# Mutations in a minibinder against Tubby C 2

The target is Tubby C 2 from Salinicoccus.

Target sequence: MKQYQFKLSVDSNRKSVAIENDHDEPVGYIEKGVLRNCEKRNTYSYTSTRGESLTLGLKKRKFRDMNISKYIIISDDTELVFKERPGTSLLHFRVDGRIDDQFMSIEENWSGDMEVYFHGDHIATVKEDVASTETLILADSQLDDHSLKFGILVLMYFMFKLYKRESWDVANLLA

Starting binder sequence: MSIFWKQVVKYLIEIIKNIDDPKKAKDILKKLAKLIKKNLSDLDEEDKKIALGKLRFALRIVREEQ

In silico complex, binder last:
């Protein structure tokens, strides 16, 4: 198992946020991104230290359409769409997508952490460390931190946090 | 379309029309939440998910304009 960590700054300026491995070496950087037809506040880019990059954004929705969240991912000439999966829980986070026709699933666990699966295998858990307020990525030892899978799980964590916040607010509005 | 869904759509339209007035948009959001809460038990599981999804969508657009 490999560990990565990053701190999310709440500064008013756009900032590059470094993801570091457990040797304090950066493996990539997160920053604000822009995608056509995606929400400006909810679009992020990840660039690995080898120069590979992707941008992931929450697709804008029309209020008359189905209200399943869609996440647009652009990497080089590749466009992927991950979709919110209606689960057994009404407010449960789950998104599914495919990379080269192989299934990827990202979902909330019972502890409120984000679990990541690829081709049926668990490849990572992403959680917030309460003591340090860092975000921890606990990854399978064979997960390549320059892969598209890694970039997707990193950026999807921002969507997970957004979804959890909104679900909490919806629950409060219904209380 | 049922009366419930017509009312949901009406509130979503009113939120969009009033997006530049945060207090008014928030008040309309609360009315939408009350409507959904009142009818939630009468909806099947698929319609419950849709109604809650529309409420989450409304919340997001109100927050985006702040």
């Amino acid at each position: 198992m490999k560990q990565y960590q990053f701190k999310l700054s709440v500064d008013s300026n756009r900032k590059s946020v470094a993801i570091e491995n457990d040797h304090d070496e950066p493996v990539g950087y997160i920053e604000k991104g822009v995608l056509r037809n995606c929400e400006k506040r909810n679009t992020y880019s990840y660039t690995s230290t080898r120069g590979e990059s992707l941008t992931l954004g929450l697709k804008k929705r029309k209020f008359r359409d189905m209200n399943i969240s869609k996440y647009i991912i652009i990497s080089d000439d590749t466009e992927l769409v991950f979709k919110e999966r209606p689960g057994t829980s009404l407010l449960h986070f789950r998104v599914d997508g495919r990379i080269d026709d192989q299934f990827m699933s990202i979902e909330e666990n019972w502890s409120g952490d984000m679990e990541v699966y690829f081709h049926g295998d668990h490849i990572a858990t992403v959680k917030e460390d309460v003591a340090s307020t860092e975000t921890l990525i606990l990854a399978d030892s064979q997960l390549d931190d320059h892969s598209l899978k890694f970039g997707i799980l990193v950026l999807m964590y921002f969507m997970f946090k957004l979804y959890k916040r909104e679900s909490w607010d919806v629950a409060n509005l219904l209380a | 379309m049922s009366i419930f869904w017509k009312q949901v759509v009406k509130y979503l339209i009113e939120i969009i029309k009033n997006i530049d007035d945060p207090k008014k948009a928030k008040d309309i959001l609360k009315k939408l939440a009350k409507l959904i809460k009142k009818n939630l038990s009468d909806l099947d599981e698929e319609d419950k998910k849709i109604a809650l999804g529309k409420l989450r969508f409304a919340l997001r657009i109100v927050r985006e304009e702040q």

All structures and outcomes here are computed predictions, and none is an experimental measurement.

1. Ile16His strengthens the modelled interaction relative to the starting design. In the binder's first helix, isoleucine and histidine both rest against the target's Phe63. The imidazole may suit that aromatic neighbour better, but contacts also shift elsewhere, so the cause is uncertain. This mutant becomes the reference, the best design so far, on which the next is built.

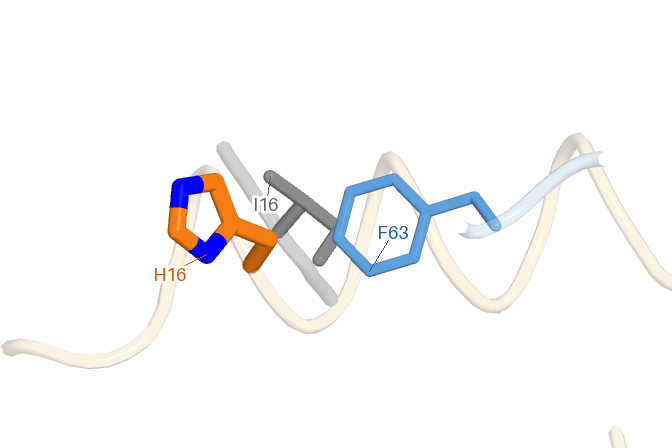
Ile16His beside the target's Phe63, with the old side chain gray, the new one orange and target residues blue. Dashes in these pictures mark polar contacts in a single prediction; the discussion ignores those that don't recur across predictions.

2. Arg56Lys + Leu59Tyr is expected to hurt badly, and the binder can no longer be placed reliably. In the reference, both residues project from the third helix: Arg56 pairs with the target's Glu84 and lies along its Tyr163, Glu166 and Val170, while Leu59 meets its Asp169, Val170 and Leu173. Lysine may lack the reach and broad bonding surface of arginine, or tyrosine may be too bulky. Neither is kept.

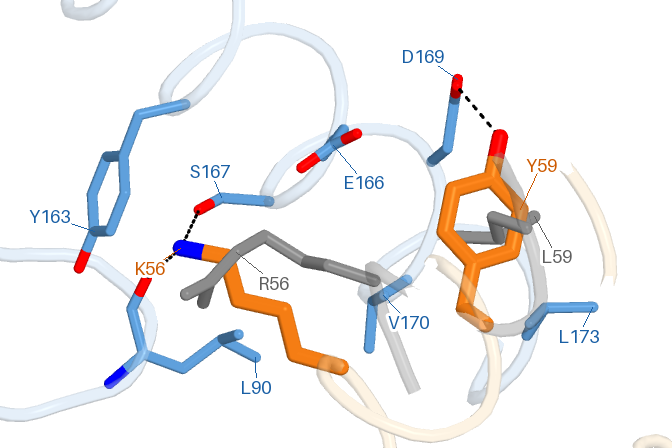
Arg56Lys + Leu59Tyr with the target's Tyr163, Glu166, Asp169, Val170 and Leu173.

3. With Ile61Asp, the modelled interaction gets stronger. This third-helix position gives up a hydrophobic contact with the target's Phe63 for a salt bridge to the target's Arg61, which plausibly explains the gain. The binder's Arg56 also picks up a salt bridge to the target's Glu166. Asp61 is carried forward.

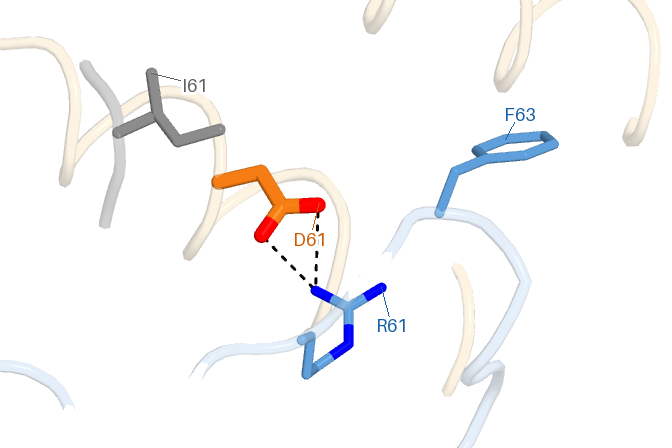
Ile61Asp with the target's Arg61 and Phe63.

4. Val9Gly + Glu64Val is expected to help. The binder's position 9 has no lasting target contact with either residue. Glu64, near the binder's C-terminus, bridged to the target's Arg41 but also sat against its like-charged Glu39, and valine only grazes the two. Relief of that repulsion may outweigh the lost bridge, though neither mutation is tested alone. Both enter the reference.

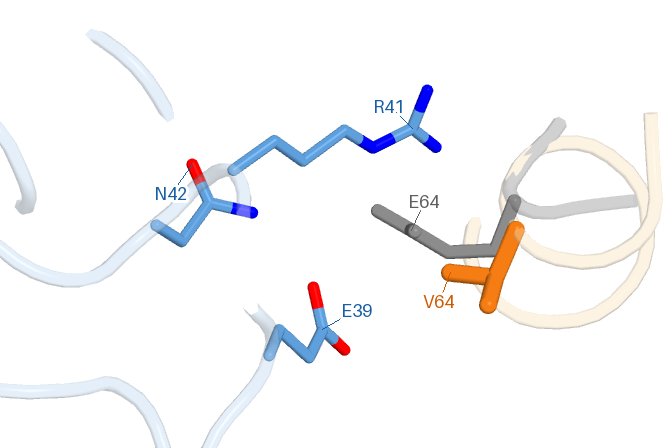
Glu64Val with the target's Glu39, Arg41 and Asn42.

5. Glu45Phe makes the modelled interaction stronger. At the start of the binder's third helix, glutamate scarcely reached the target's Leu90, whereas phenylalanine lies against both Ser89 and Leu90 in that target loop. Covering a leucine with a nonpolar ring is a likely source of the gain, and Phe45 stays.

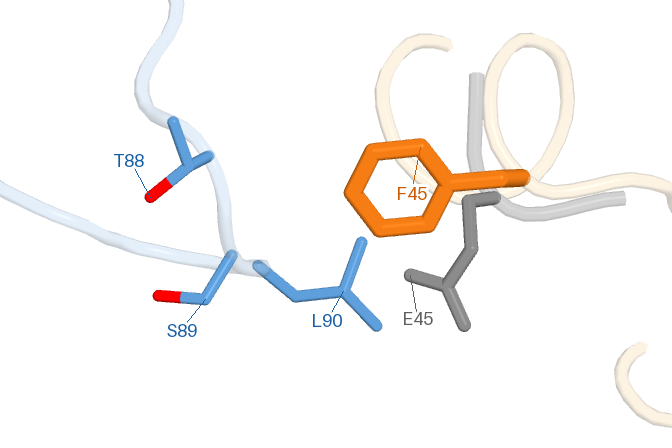
Glu45Phe beside the target's Thr88, Ser89 and Leu90.

6. Arg60Asn + Asp61Tyr + Val64His weakens the modelled interaction. The binder's Arg60 had a salt bridge to the target's Glu166, a hydrogen bond to its Ser69 and contact with its Leu58; the shorter asparagine bonds to the target's Arg61 instead. Tyr61 loses the aspartate's salt bridge and finds no stable partner. His64 hydrogen-bonds to the target's Arg41, as the valine's backbone already did. The two lost bridges are the likely cost, and the reference stands.

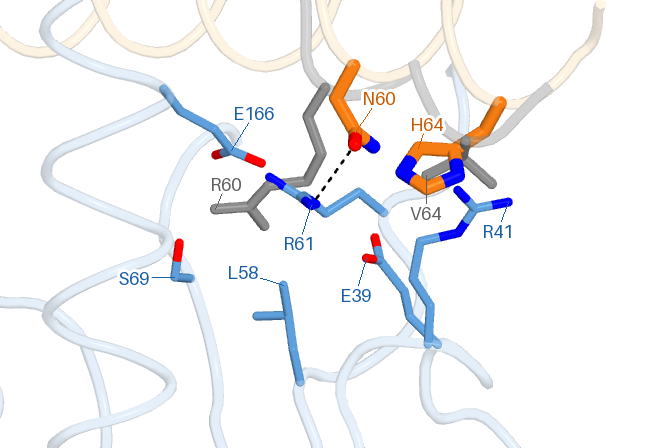
Arg60Asn + Val64His with the target's Glu39, Arg41, Arg61, Ser69 and Glu166.

7. After Arg60Glu, the modelled interaction is much weaker. The glutamate does form salt bridges with the target's Arg41 and Arg165, but it puts a negative charge against the target's Glu166, formerly the arginine's partner. The binder's Asp61 loses its bridge as well. The new ion pairs apparently cannot make up for this, and the mutant is dropped.

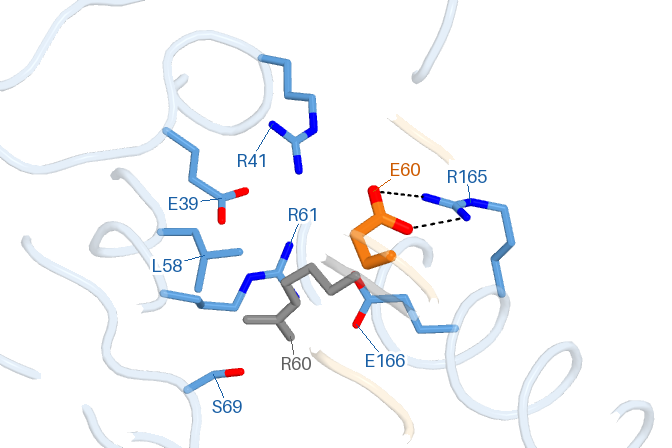
Arg60Glu among the target's Arg41, Arg61, Ser69, Arg165 and Glu166.

8. Lys30Thr + Phe57Pro + Asp61Leu is expected to do severe harm, leaving no dependable model of the complex. The binder's Lys30 only brushed the target's Leu173, but Phe57 lay against the target's Arg61, Asn67, Ile68 and Ser69. Proline removes that ring and probably distorts the third helix, while leucine cannot replace the Asp61 salt bridge. Their separate effects are unknown, and all three mutations are discarded.

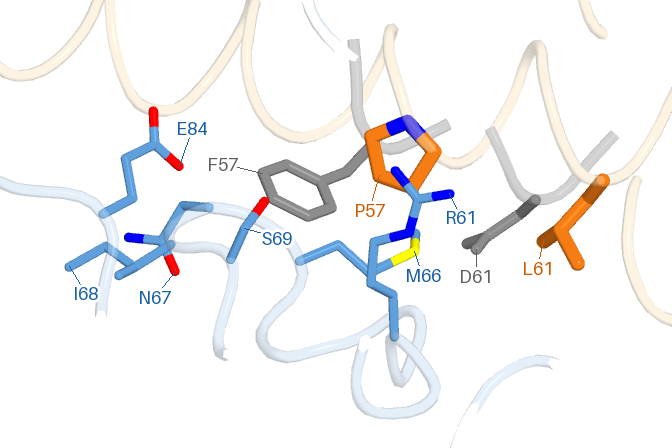
Phe57Pro + Asp61Leu with the target's Arg61, Asn67, Ile68 and Ser69.

9. The modelled interaction gets weaker with Ser2Lys + Lys30Asp. The binder's position 2 makes no consistent target contact, and position 30, in the second helix, skims the target's Leu173 before and after. The contacts do not explain this result, although aspartate is generally less favourable in a helix than lysine. The reference is unchanged.

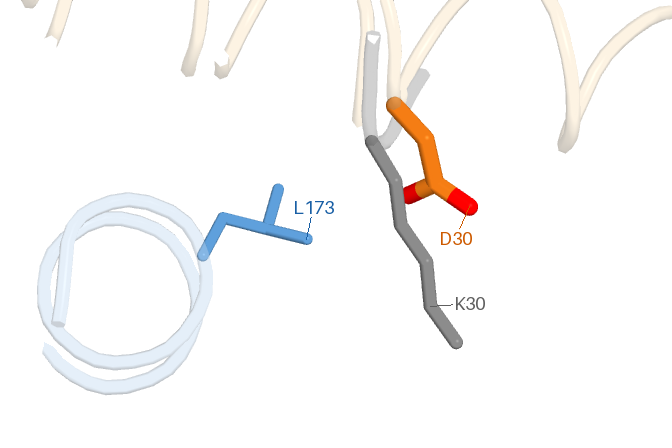
Lys30Asp near the target's Leu173.

10. His16Asp + Phe45Glu + Val64Glu is expected to hurt. Asp16 loses the histidine's contact with the target's Phe63, Glu45 retains only a glancing touch on the target's Leu90, and Glu64 again brings negative charge near the target's Glu39. Two of these undo earlier mutations, so the result agrees with mutants 4 and 5 without isolating a cause. None is retained.

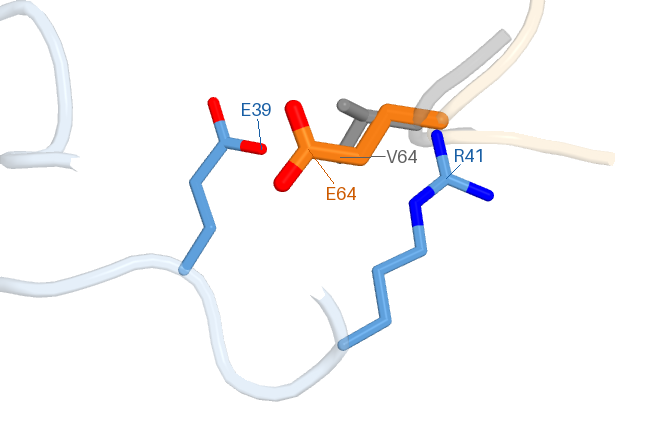
Val64Glu with the target's Glu39 and Arg41.

11. Lys37Phe weakens the modelled interaction sharply. From the binder's second helix, lysine hydrogen-bonds to the backbone of Leu174 and Ala175, the last residues of the target chain shown. Phenylalanine still touches Leu174 but cannot make those bonds, and the binder's Leu55 loses its own contact with that leucine. This site seems to need a hydrogen-bond donor more than hydrophobic bulk, so Lys37 remains.

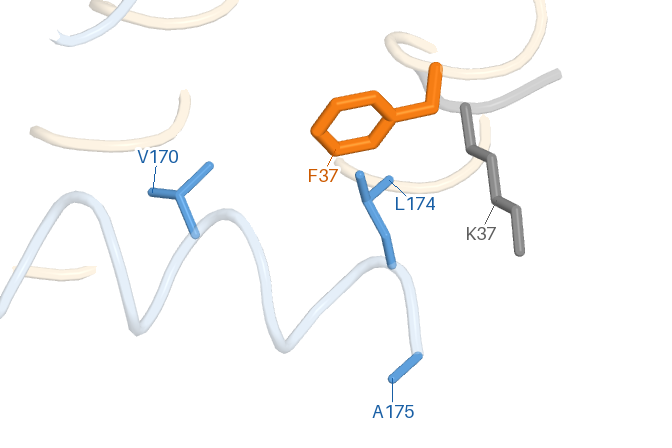
Lys37Phe with the target's Val170, Leu174 and Ala175.

12. Phe57Leu + Arg60Val + Val64Leu gives a weaker modelled interaction. Of the phenylalanine's target partners, Leu57 keeps only Arg61. Val60 touches the target's Arg61 and Glu166 but can bond to neither through its side chain, and Leu64 leans on the target's Arg41. The binder's Asp61 salt bridge also disappears. Lost polar contacts are a plausible cause, but the three mutations cannot be separated, and the mutant is set aside.

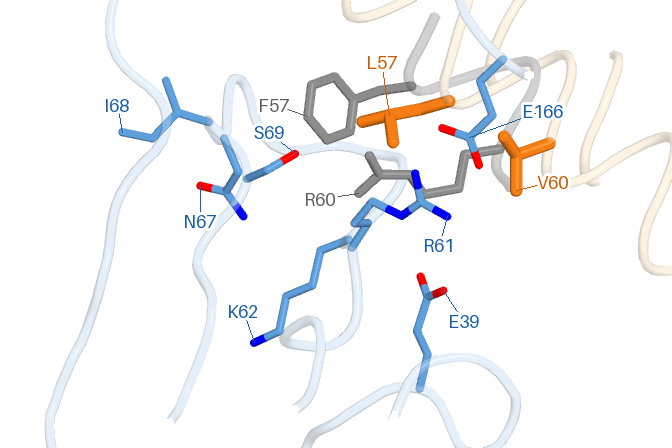
Phe57Leu + Arg60Val with the target's Arg61, Asn67, Ile68, Ser69 and Glu166.

13. Arg60Gln on its own is expected to hurt. Glutamine reaches the target's Arg61 and Glu166 without reproducing the arginine's bonds to Glu166 and Ser69. The binder's Asp61 again loses its bridge, and its Arg56 comes close to the like charge of the target's Arg61. Merely touching Glu166 from position 60 appears insufficient, and the reference keeps arginine.

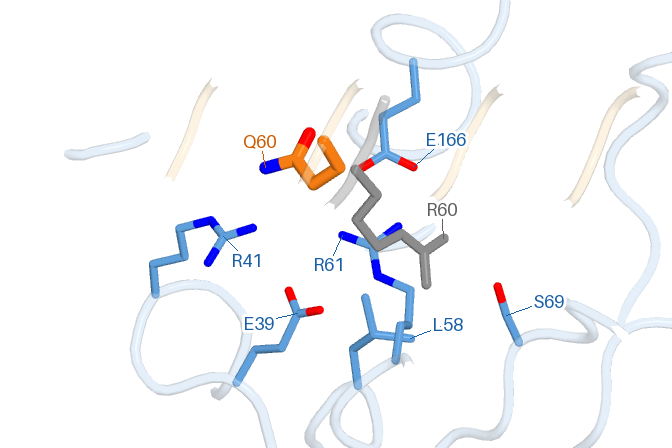
Arg60Gln with the target's Leu58, Arg61, Ser69 and Glu166.

14. Leu55Val + Asp61Glu leaves the modelled interaction far weaker, conservative as both mutations look. The binder's Leu55 spanned the target's Val170 and Leu174, and valine reaches only Val170. Glu61, one methylene longer than aspartate, loses the bridge to the target's Arg61 and lies near its acidic Glu39. The binder's Arg60 also shifts away from the target's Leu58 and Ser69. Side-chain length may matter at either mutated position, and both mutations are rejected.

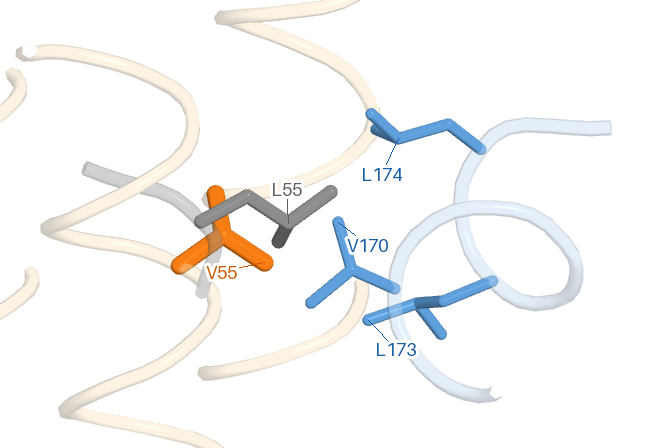
Leu55Val with the target's Val170, Leu173 and Leu174.

15. Leu52Ala + Val62Ile leaves the modelled interaction essentially unchanged. The binder's Ala52 keeps contact with the target's Leu91 but loses Leu90, and position 62 has no regular target partner either way. New contacts from the binder's Ile36, Lys37 and Leu55 to the target's C-terminal residues may compensate. Position 52 seems to tolerate a smaller side chain, but the reference stays as it is.

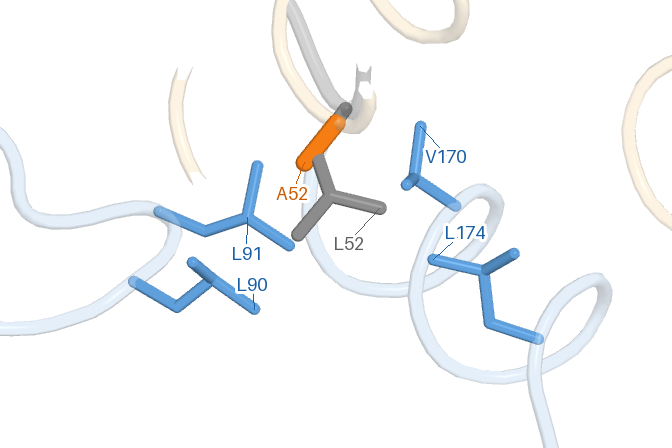
Leu52Ala with the target's Leu90, Leu91, Val170 and Leu174.

16. With Asp27Ser + Phe57Leu + Arg60His, the modelled interaction grows stronger. The binder's position 27 stays clear of the target. Leu57 contacts the target's Met66 and Arg61, with a backbone hydrogen bond to the latter. His60 hydrogen-bonds to both Glu39 and Glu166 of the target, and the binder's Asp61 keeps its salt bridge. Since Leu57 also appeared in the weaker mutant 12, histidine's link between two acids is an attractive explanation, though it is not isolated. All three pass into the reference.

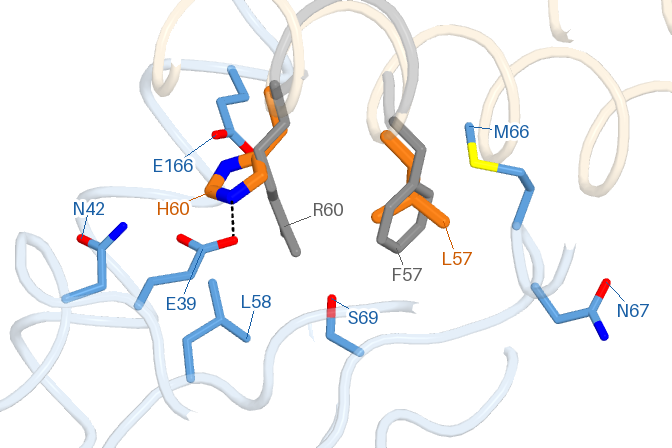
Arg60His + Phe57Leu with the target's Glu39, Met66, Asn67, Ser69 and Glu166.

17. Phe45Leu + Leu52Ile + Asp61Met is expected to hurt greatly. The binder's Phe45 covered the target's Thr88, Ser89 and Leu90, while leucine hardly reaches Leu90. Ile52 leaves the target's Leu90 and Leu91 for its Val170, and Met61 trades the salt bridge for contact with its Phe63. The binder's Lys49 also lets go of the target's Gly87 and Leu90. Losing both the hold on this loop and the ion pair probably accounts for the drop, and the mutant is not kept.

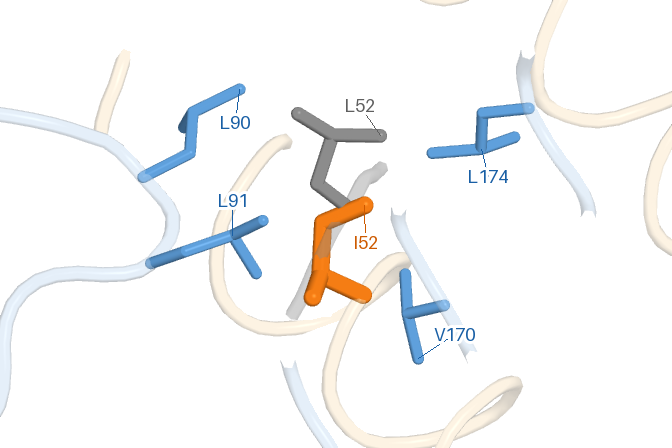
Leu52Ile with the target's Leu90, Leu91, Val170 and Leu174.

18. Lys37Arg + Phe45His + Arg56Lys makes the modelled interaction much weaker, with no reliable placement of the binder. The mutations disturb the Lys37 bonds to the target's C-terminal backbone, the Phe45 contact with its Leu90 loop, and the Arg56 bridges to its Glu84 and Glu166. Both mutants containing Lys56 lose a credible binding mode, which suggests that positive charge alone is not enough there, although each carries other mutations. The reference is retained.

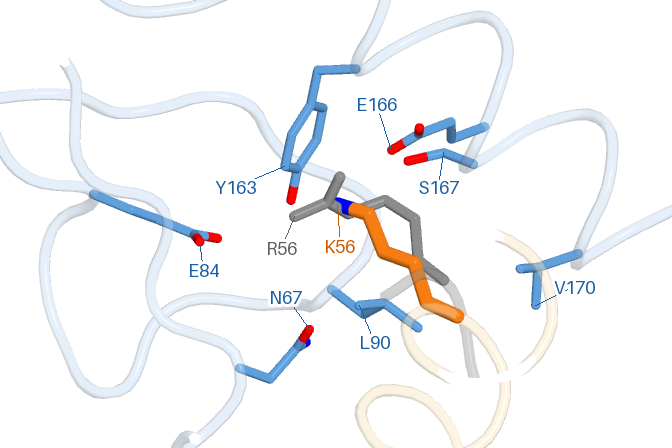
Arg56Lys with the target's Glu84, Tyr163, Glu166 and Val170.

The best design is mutant 16, which carries Val9Gly + Ile16His + Asp27Ser + Glu45Phe + Phe57Leu + Arg60His + Ile61Asp + Glu64Val. Its interface is modelled with confidence, and its predicted interaction is far stronger than that of the starting design.

Final binder sequence: MSIFWKQVGKYLIEIHKNIDDPKKAKSILKKLAKLIKKNLSDLDFEDKKIALGKLRLALHDVRVEQ

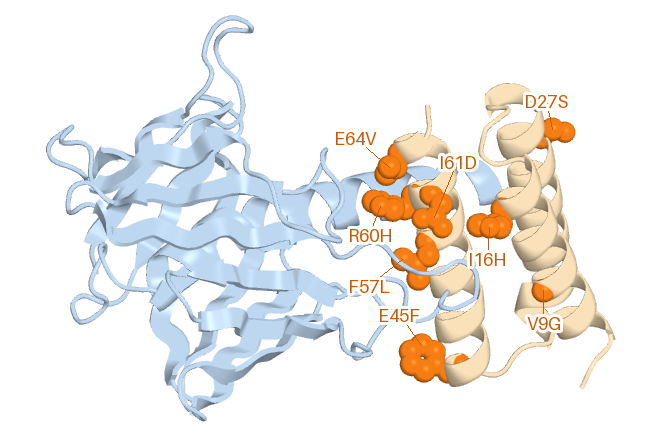
The final complex, with the target pale blue, the binder pale orange and side chains that differ from the start as orange spheres.

The predictions favor a binder whose third helix combines nonpolar cover with precisely placed polar groups. On the nonpolar side, they favor phenylalanine at binder position 45 over the target's Leu90 loop, and leucines at 55 and 59 against the target's helix around Val170. From the other helices, His16 suits the target's Phe63, and Lys37 supplies hydrogen bonds to the target's C-terminal backbone.

On the polar side, the favored residues are arginine at binder position 56 for the target's Glu84 and Glu166, and aspartate at 61 for the target's Arg61. Position 60 does best with a side chain that bonds to the target's Glu166: arginine, or histidine in the company of Leu57 and Ser27. A neutral valine at 64 is favored beside the target's Glu39.

The predictions argue most directly against glutamate or glutamine at binder position 60 and phenylalanine at 37. With less certainty, because these came in combination, they also disfavor lysine at 56, proline at 57, valine at 55, glutamate at 64 and replacing Asp61, even with glutamate.